Editing an antibody Fv against a DUF1844 domain-containing protein

The target was a DUF1844 domain-containing protein from a Planctomycetota bacterium: MTDEEKTAADAPLPGGNFRLFVQKLGYQALISMGLLDNPITNERSSNLSHAESIIDDLRMLRDKTAGNLEKDEKEHIEKVVSDLQHHFVTLQQKAGSES

The starting antibody Fv was: VH: EVQLQQSGPELVQPGASVKISCKTSGYQINEFEDHWVKQSHGKSLEWIGGIYLFERGYSYKQSFKDKATLTVDKSSSTAYMELNSLTSEDSAVYYCATLFVPYWGQGTLVTVSA VL: DILLTQSPAILSVSPGERVSFSCRASQSRGPLFHWFQQRINGSPRLLIEYTAFFLSGIPSRFSGSGSGTDFTLTINSVESEDIADYYCQQFGGSSLTFGSGTKLEIK

This is the structural model for those sequences.
């Protein structure tokens, strides 16, 4: 018996252009960390310095928009930053442990 | 490697329904969105709708709200689109895709014949 | 809804020529704009991401420009492998839209 995810109901997609921009940056950071394929080349490669720069930009956006976001926007960027930082640290630990 | 592998071609009669699958691998489906795109022969791409599993949100193009139903089975990493009440105007190639950072399936041909 | 109008519908050029594809949005919308290439019998594939962050691997003969409502894809020197349909796409708000498409023919 297969568990099925909730069927998409007629609830609209939350957020607006801010959410979309944050989501795009999040995916680009994942690609830069080598956690996703580059869709142009269909290959994976990593550039942790570039990924860190994207994460830094997202943190700057979170900080500069504090107090000016809708609840869903705030929760989304906080989650994206947290998840990306976790991935980044994990990859740094792997790189540090390979001697 | 990211892959979106769609189910095979469908030949169906008017008035029937069809359910197209899109098996994904190489990424965490619950961290992505899944979109569906229609392309009739010789015509442009037309967005049908999308599911955003991370945000638990969705959006449909208005003209497809009563035509298409999008679902995802997280345990099998498979997205589905069901098209109902088929007519000849529904004959097309249907793609599944992630569209924020685009990865595309190979397409599924649906032919609705009298 | 945003309408993306691509012009011309067909471009017919000789190898080595410079070509430009035009995409006009009916209104200025969100931050995500893409150009896709679709070869015969193929799925669309990302060609150019027109945001602040560029993915590597784009052949150097391709470039994108534009802002607001007017966007251009340019191939500086067309090669035979570039025979394809080209689509613009914009993602904004709760929806996204594809352009009408431009077919590139080599003659």
């Amino acid at each position: 018996m297969t568990d099925e995810e909730k069927t998409a109901a007629d609830a609209p997609l939350p957020g607006g252009n801010f959410r979309l921009f944050v989501q795009k940056l999040g995916y680009q950071a994942l690609i830069s960390m080598g956690l996703l394929d580059n869709p142009i080349t269909n290959e994976r490669s990593s550039n942790l310095s570039h990924a860190e720069s994207i994460i830094d930009d997202l943190r700057m956006l979170r900080d500069k928009t504090a107090g000016n976001l809708e609840k869903d926007e705030k929760e989304h960027i906080e989650k994206v930053v947290s998840d990306l930082q976790h991935h980044f640290v994990t990859l740094q630990q792997k790189a540090g442990s390979e001697s | 490697e990211v892959q979106l592998q769609q189910s095979g071609p469908e030949l169906v009669q008017p008035g029937a329904s069809v359910k197209i699958s899109c098996k994904t691998s190489g990424y965490q489906i619950n961290e992505f969105e899944d979109h569906w795109v229609k392309q009739s022969h010789g015509k442009s791409l037309e967005w049908i709708g999308g599911i955003y599993l991370f945000e638990r949100g969705y959006s449909y193009k208005q003209s497809f709200k009563d035509k298409a139903t999008l679902t995802v089975d997280k345990s099998s990493s498979t997205a589905y689109m069901e098209l109902n009440s088929l007519t000849s105007e529904d004959s097309a190639v249907y793609y599944c895709a992630t569209l924020f950072v685009p990865y595309w399936g190979q397409g599924t041909l649906v032919t609705v014949s009298a | 809804d945003i309408l993306l109008t691509q012009s011309p519908a067909i471009l017919s050029v000789s190898p080595g020529e410079r070509v430009s594809f035009s995409c006009r949005a009916s209104q200025s919308r969100g931050p995500l704009f893409h150009w896709f290439q679709q070869r015969i019998n193929g799925s669309p594939r990302l060609l150019i991401e027109y945001t602040a962050f560029f993915l590597s691997g784009i052949p150097s003969r391709f470039s994108g420009s534009g802002s607001g409502t007017d966007f251009t894809l340019t191939i500086n020197s067309v090669e035979s492998e570039d025979i394809a349909d080209y689509y613009c796409q914009q993602f904004g708000g709760s929806s996204l839209t594809f352009g009408s498409g431009t077919k590139l023919e080599i003659k």

All structures and binding effects described here, however plausible, were computed rather than measured.

1. With H:R56A/H:Y58F/H:F100V, predicted affinity increased, and this design became the baseline. (H: and L: mark the antibody's heavy and light chains, each numbered sequentially; target residues carry no prefix.) H:F100 had rested against L20, Q23 and Y27. Valine traded L20 for K24, while keeping the backbone hydrogen bond to that lysine. The other two edits removed only glancing contacts. A compact side chain may have fitted better here, but no edit was tested alone.

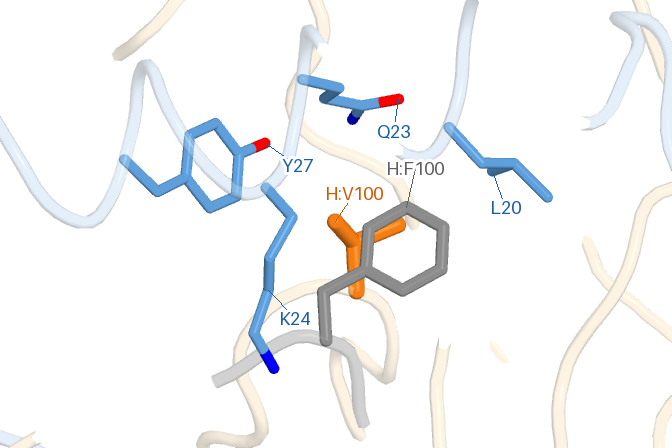
H:F100V beside L20, Q23, K24 and Y27, with the old side chain gray, the new one orange and target residues blue. Here and below, any dashes link polar atoms that lie close in one sampled model; the text follows the consensus of the predictions, so the two can differ.

2. The single edit H:Q28Y ranked far worse and was dropped. Neither glutamine nor tyrosine made a lasting target contact. Elsewhere, H:E31 lost its backbone hydrogen bond to Y27 and H:Q62 left A9, suggesting that the ring disturbed the fit without finding a partner.

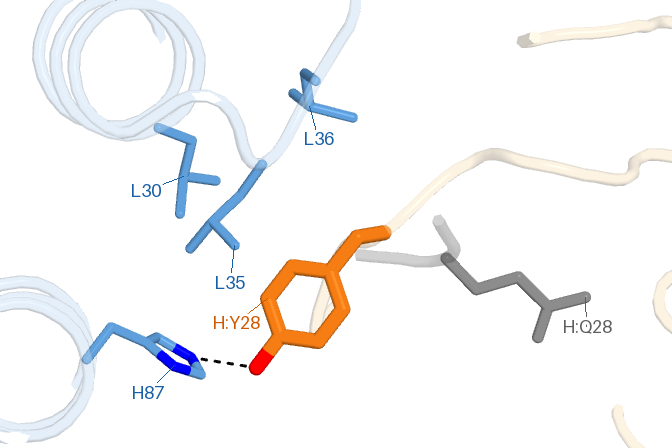
H:Q28Y with target residues L30, L35, L36 and H87.

3. L:E49Y was predicted to diminish binding greatly. This framework glutamate had formed a salt bridge with K24 and a hydrogen bond with Q28; the variant could not be placed reliably on the target. Tyrosine is bulkier and uncharged, so crowding or the lost charge pairing was a likely cause. The baseline stayed.

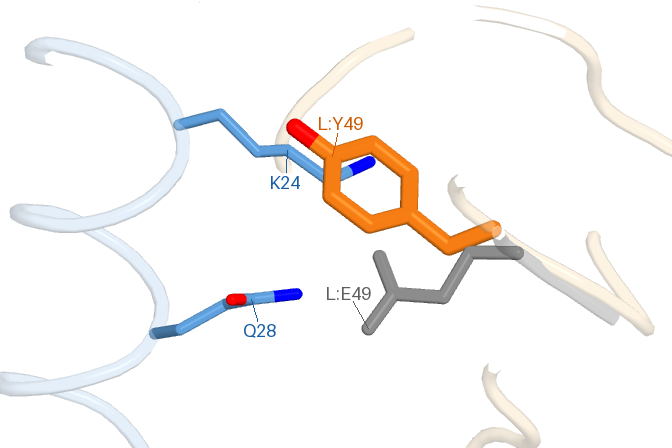
L:E49Y near K24 and Q28, overlaid on the baseline pose.

4. After H:I29L/L:T51A/L:S95P, predicted affinity fell sharply, and the edits were discarded. The binding arrangement became uncertain. Of the original residues, only L:T51 had steadily engaged the target, touching K24 and hydrogen-bonding to Q28. Alanine lacks its hydroxyl, although the other edits could have altered loop shape.

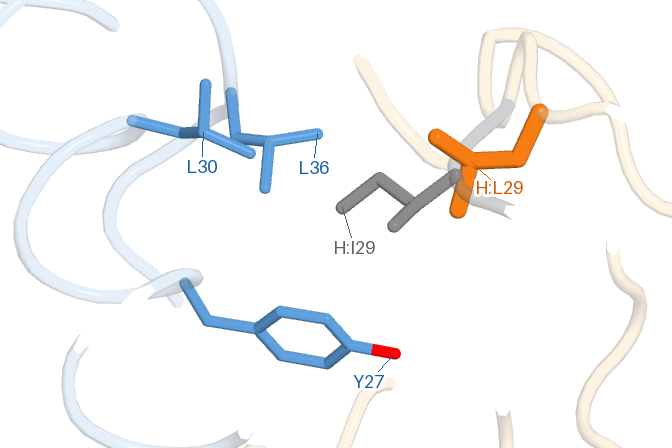
H:I29L near Y27, L30 and L36, overlaid on the baseline pose.

5. H:V101Y/L:P31F/L:L32F/L:F53H ranked much worse, leaving the baseline unchanged. H:V101 had nestled against K24, Y27 and P39, with L:L32 also against K24. L:P31 had met N17 and F21, and L:F53 had reached Q28, I54 and D57. Larger rings may have crowded K24, but there was no dependable structure to check.

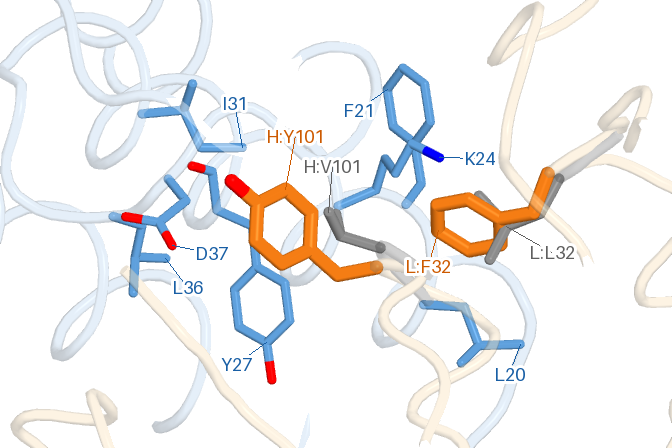
H:V101Y/L:L32F on the baseline pose, with target residues including L20, K24 and Y27.

6. This step made L:T51S/L:F91L/L:G92Y, and predicted affinity decreased steeply. The variant found no convincing position and was set aside. Serine kept the hydroxyl of L:T51 but lost a methyl group near K24, leucine removed the ring lying against L13 and L20, and tyrosine added bulk where glycine had grazed N17 and L20. Any of these could have mattered.

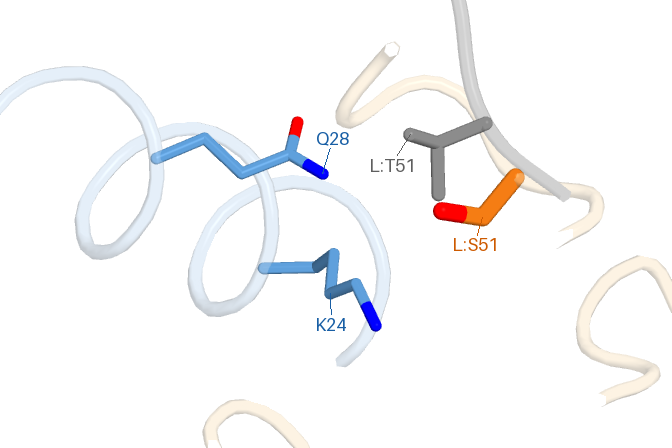
L:T51S beside K24 and Q28, superimposed on the baseline pose.

7. H:V100N/L:P31V/L:F53L/L:F91T was predicted to diminish binding substantially and was not kept. Asparagine put a polar amide where valine had fitted against Q23, K24 and Y27. The other edits replaced the proline beside F21 and the aromatic rings beside I54 and L20. Lost nonpolar contact was one possible explanation, though the new geometry was unresolved.

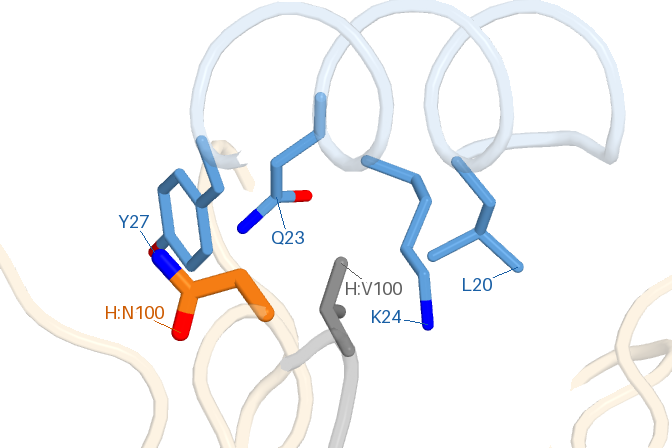
H:V100N among L20, Q23, K24 and Y27, on the baseline pose.

8. With H:E33F/H:G50E/H:S59A/L:S56K, the design ranked far below the baseline, which was retained. H:S59 had hydrogen-bonded to the backbone of A11, something an alanine side chain cannot do. L:S56 had bonded to N38 through its own backbone, H:E33 had only brushed Q23 and Y27, and H:G50 had no stable partner. Without a reliable new complex, the contacts could not single out a cause.

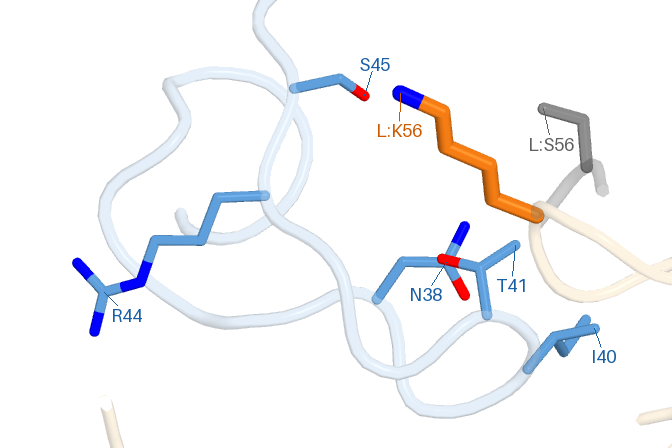
L:S56K near N38, I40, T41 and R44, on the baseline pose.

9. H:I51W/H:S59G/L:L55N brought a large decrease in predicted affinity and was rejected. The edits removed the serine hydroxyl near A11 and made a polar residue of the leucine touching I31 and P39. H:I51 had no regular target contact, but tryptophan there might have strained the antibody itself. How this variant would sit remained unclear.

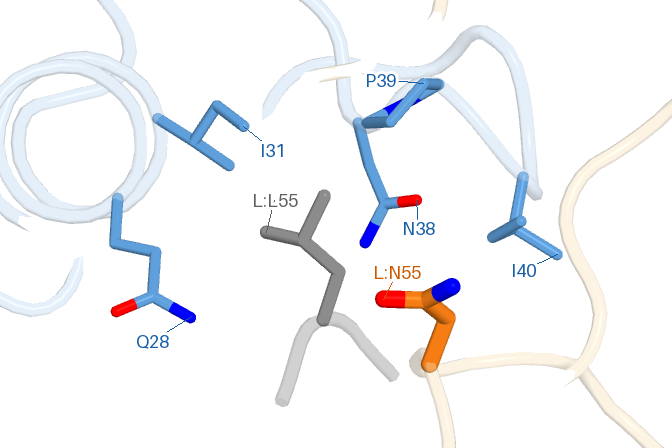
L:L55N with Q28, I31, N38, P39 and I40.

10. Next came H:Y27S/H:E31L/H:V100D/L:P31H, which ranked far worse and was abandoned. No trustworthy complex emerged. Aspartate put a charge into the valine's site against Q23, K24 and Y27, where shedding water could be costly despite the nearby lysine. However, the residues beside L36, Y27 and F21 changed too, so its share of the loss was unknown.

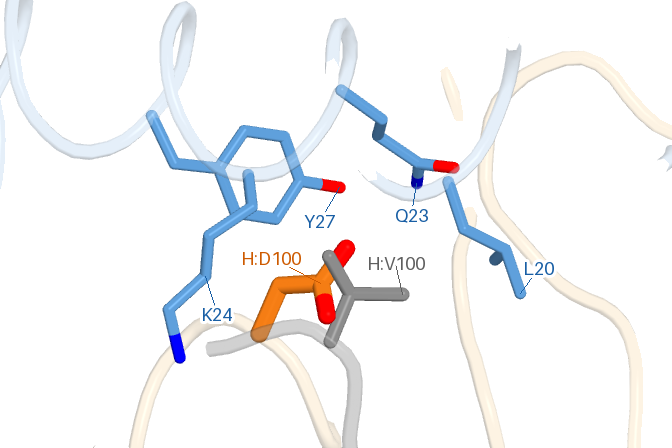
H:V100D with L20, Q23, K24 and Y27, overlaid on the baseline pose.

11. For H:E31N/H:Y52W/H:Y103L/L:F53L, predicted affinity decreased greatly, and the baseline held. H:Y103 had lain against D37 and P39 and hydrogen-bonded to the D37 backbone, a bond a leucine side chain cannot supply. H:Y52 had touched L13 and P14, while H:E31 and L:F53 had made backbone bonds to Y27 and Q28, respectively. Several contacts were thus at risk, and the variant's placement was doubtful.

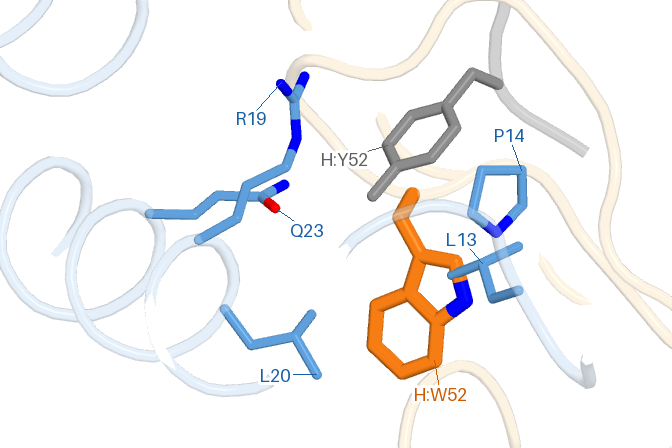
H:Y52W near L13, P14, R19 and Q23, on the baseline pose.

12. H:G26I/H:Q28Y/H:E31L/L:G93D was predicted to boost binding and became the baseline. Two previously unengaged positions found partners: H:I26 met L36, and H:Y28 met L30, L36 and H87. H:L31 kept the backbone bond to Y27, added one to Q23, and settled against Q23, G26 and V80. L:D93 only skimmed N17, where glycine had made a backbone bond. The gain plausibly came from a broader hydrophobic face on the first heavy-chain loop. H:Q28Y alone had ranked far worse, so its effect apparently depended on the accompanying edits.

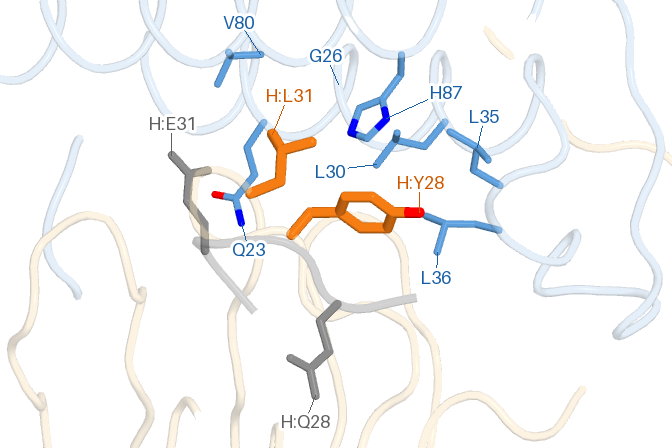
H:E31L/H:Q28Y with Q23, G26, L30, L35, L36, V80 and H87.

13. The single edit L:L55A ranked better and was carried forward. Leucine had touched P39 and I40, whereas alanine had no persistent contact, and L:S56 lost its backbone bond to N38. In exchange, H:E33 gained a hydrogen bond to Y27, H:V100 contact with Y27, and H:V101 contact with P39. Trimming the side chain may have let the heavy chain seat more closely.

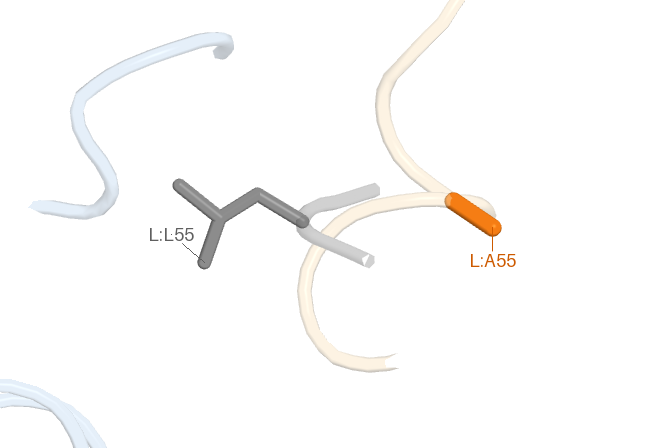
L:L55A, with the old binder overlaid on the new pose and no target residue near enough to draw.

14. Predicted affinity dropped sharply with H:I26G/H:E33D/H:E55R/L:F54L, so the baseline stood. The edits removed the isoleucine against Y27 and L36, shortened the acid bonded to Y27, and replaced the ring against I31, P39 and I40. Arginine might have relieved the repulsion between H:E55 and D72, but any benefit was outweighed, and no clear binding mode remained.

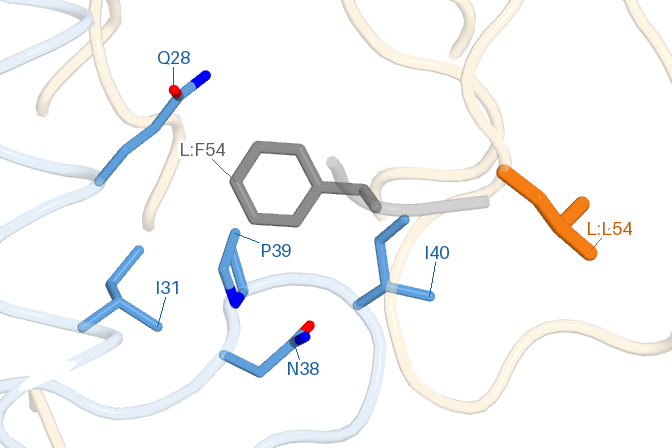
L:F54L near Q28, I31, P39 and I40, overlaid on the baseline pose.

15. H:N30T/H:F54G/L:F54L ranked much worse and was discarded. H:N30 had hydrogen-bonded to H76 and D83, while H:F54 had leaned on E75, H76 and K79. Glycine erased that ring, and the light chain again lost its ring beside I31, P39 and I40. Two separate patches may have suffered together, although the variant could not be positioned with confidence.

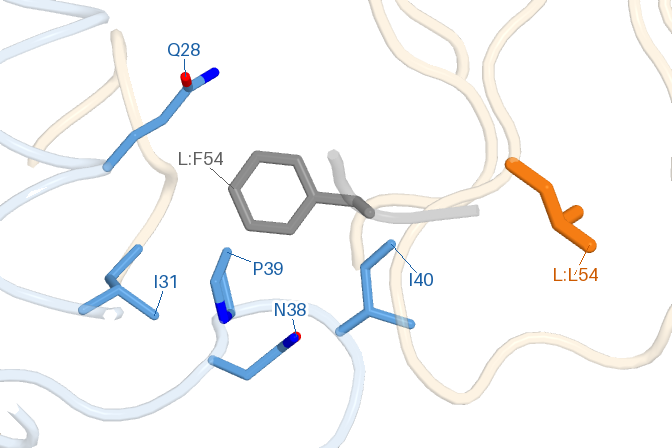
L:F54L on the baseline pose, with Q28, I31, N38, P39 and I40.

16. L:F53G was predicted to diminish binding and was not adopted. Phenylalanine had covered Q28, I31 and H50, whereas glycine merely grazed Q28. The bond from H:E33 to Y27 and the contact of L:I58 with I40 also disappeared. New contacts from H:Y28 to L35 and L:T51 to K24 apparently did not compensate.

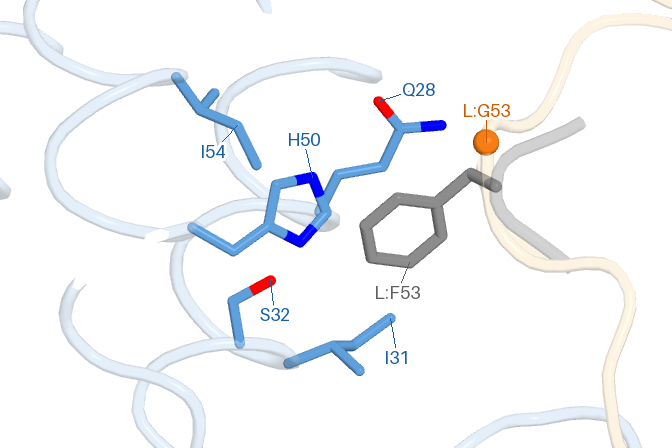
L:F53G with Q28, I31, S32, H50 and I54.

The best design came from step 13 and ranked far better than the start. It combined the edits of steps 1, 12 and 13: VH: EVQLQQSGPELVQPGASVKISCKTSIYYINLFEDHWVKQSHGKSLEWIGGIYLFEAGFSYKQSFKDKATLTVDKSSSTAYMELNSLTSEDSAVYYCATLVVPYWGQGTLVTVSA VL: DILLTQSPAILSVSPGERVSFSCRASQSRGPLFHWFQQRINGSPRLLIEYTAFFASGIPSRFSGSGSGTDFTLTINSVESEDIADYYCQQFGDSSLTFGSGTKLEIK

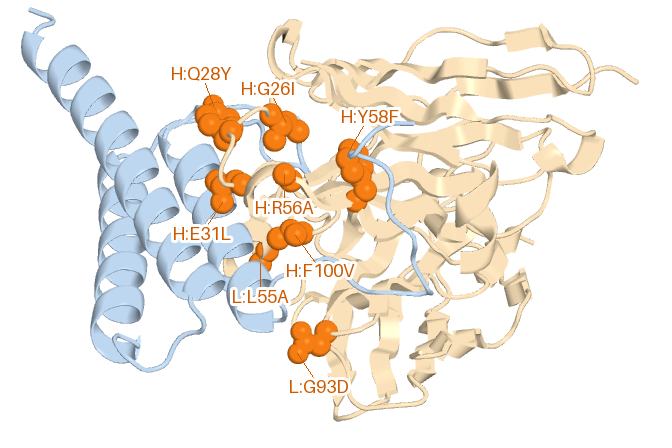
The final complex, with the target pale blue, the binder pale orange and side chains that differ from the start as orange spheres.

Overall, the predictions favored broad nonpolar contact with the target's helices and neighboring loops. Compact H:V100 and H:V101 sat against K24 and Y27, while hydrophobic H:I26, H:Y28 and H:L31 together covered L30, L36 and V80. Aromatic rings surrounded them: L:F53 at Q28 and I31, L:F54 and H:Y103 around P39, H:Y52 and H:F54 at H76, and L:F91 at L13 and L20. Of these rings, only L:F53 was tested alone. Single edits also favored glutamate over tyrosine at L:49 and alanine over leucine at L:55.

The predictions argued against stripping the ring from L:F53 or introducing H:Y28 by itself. Less certainly, because those edits came in groups, they disfavored polar or charged residues at H:100, extra bulk around K24, and replacing the other aromatic contacts.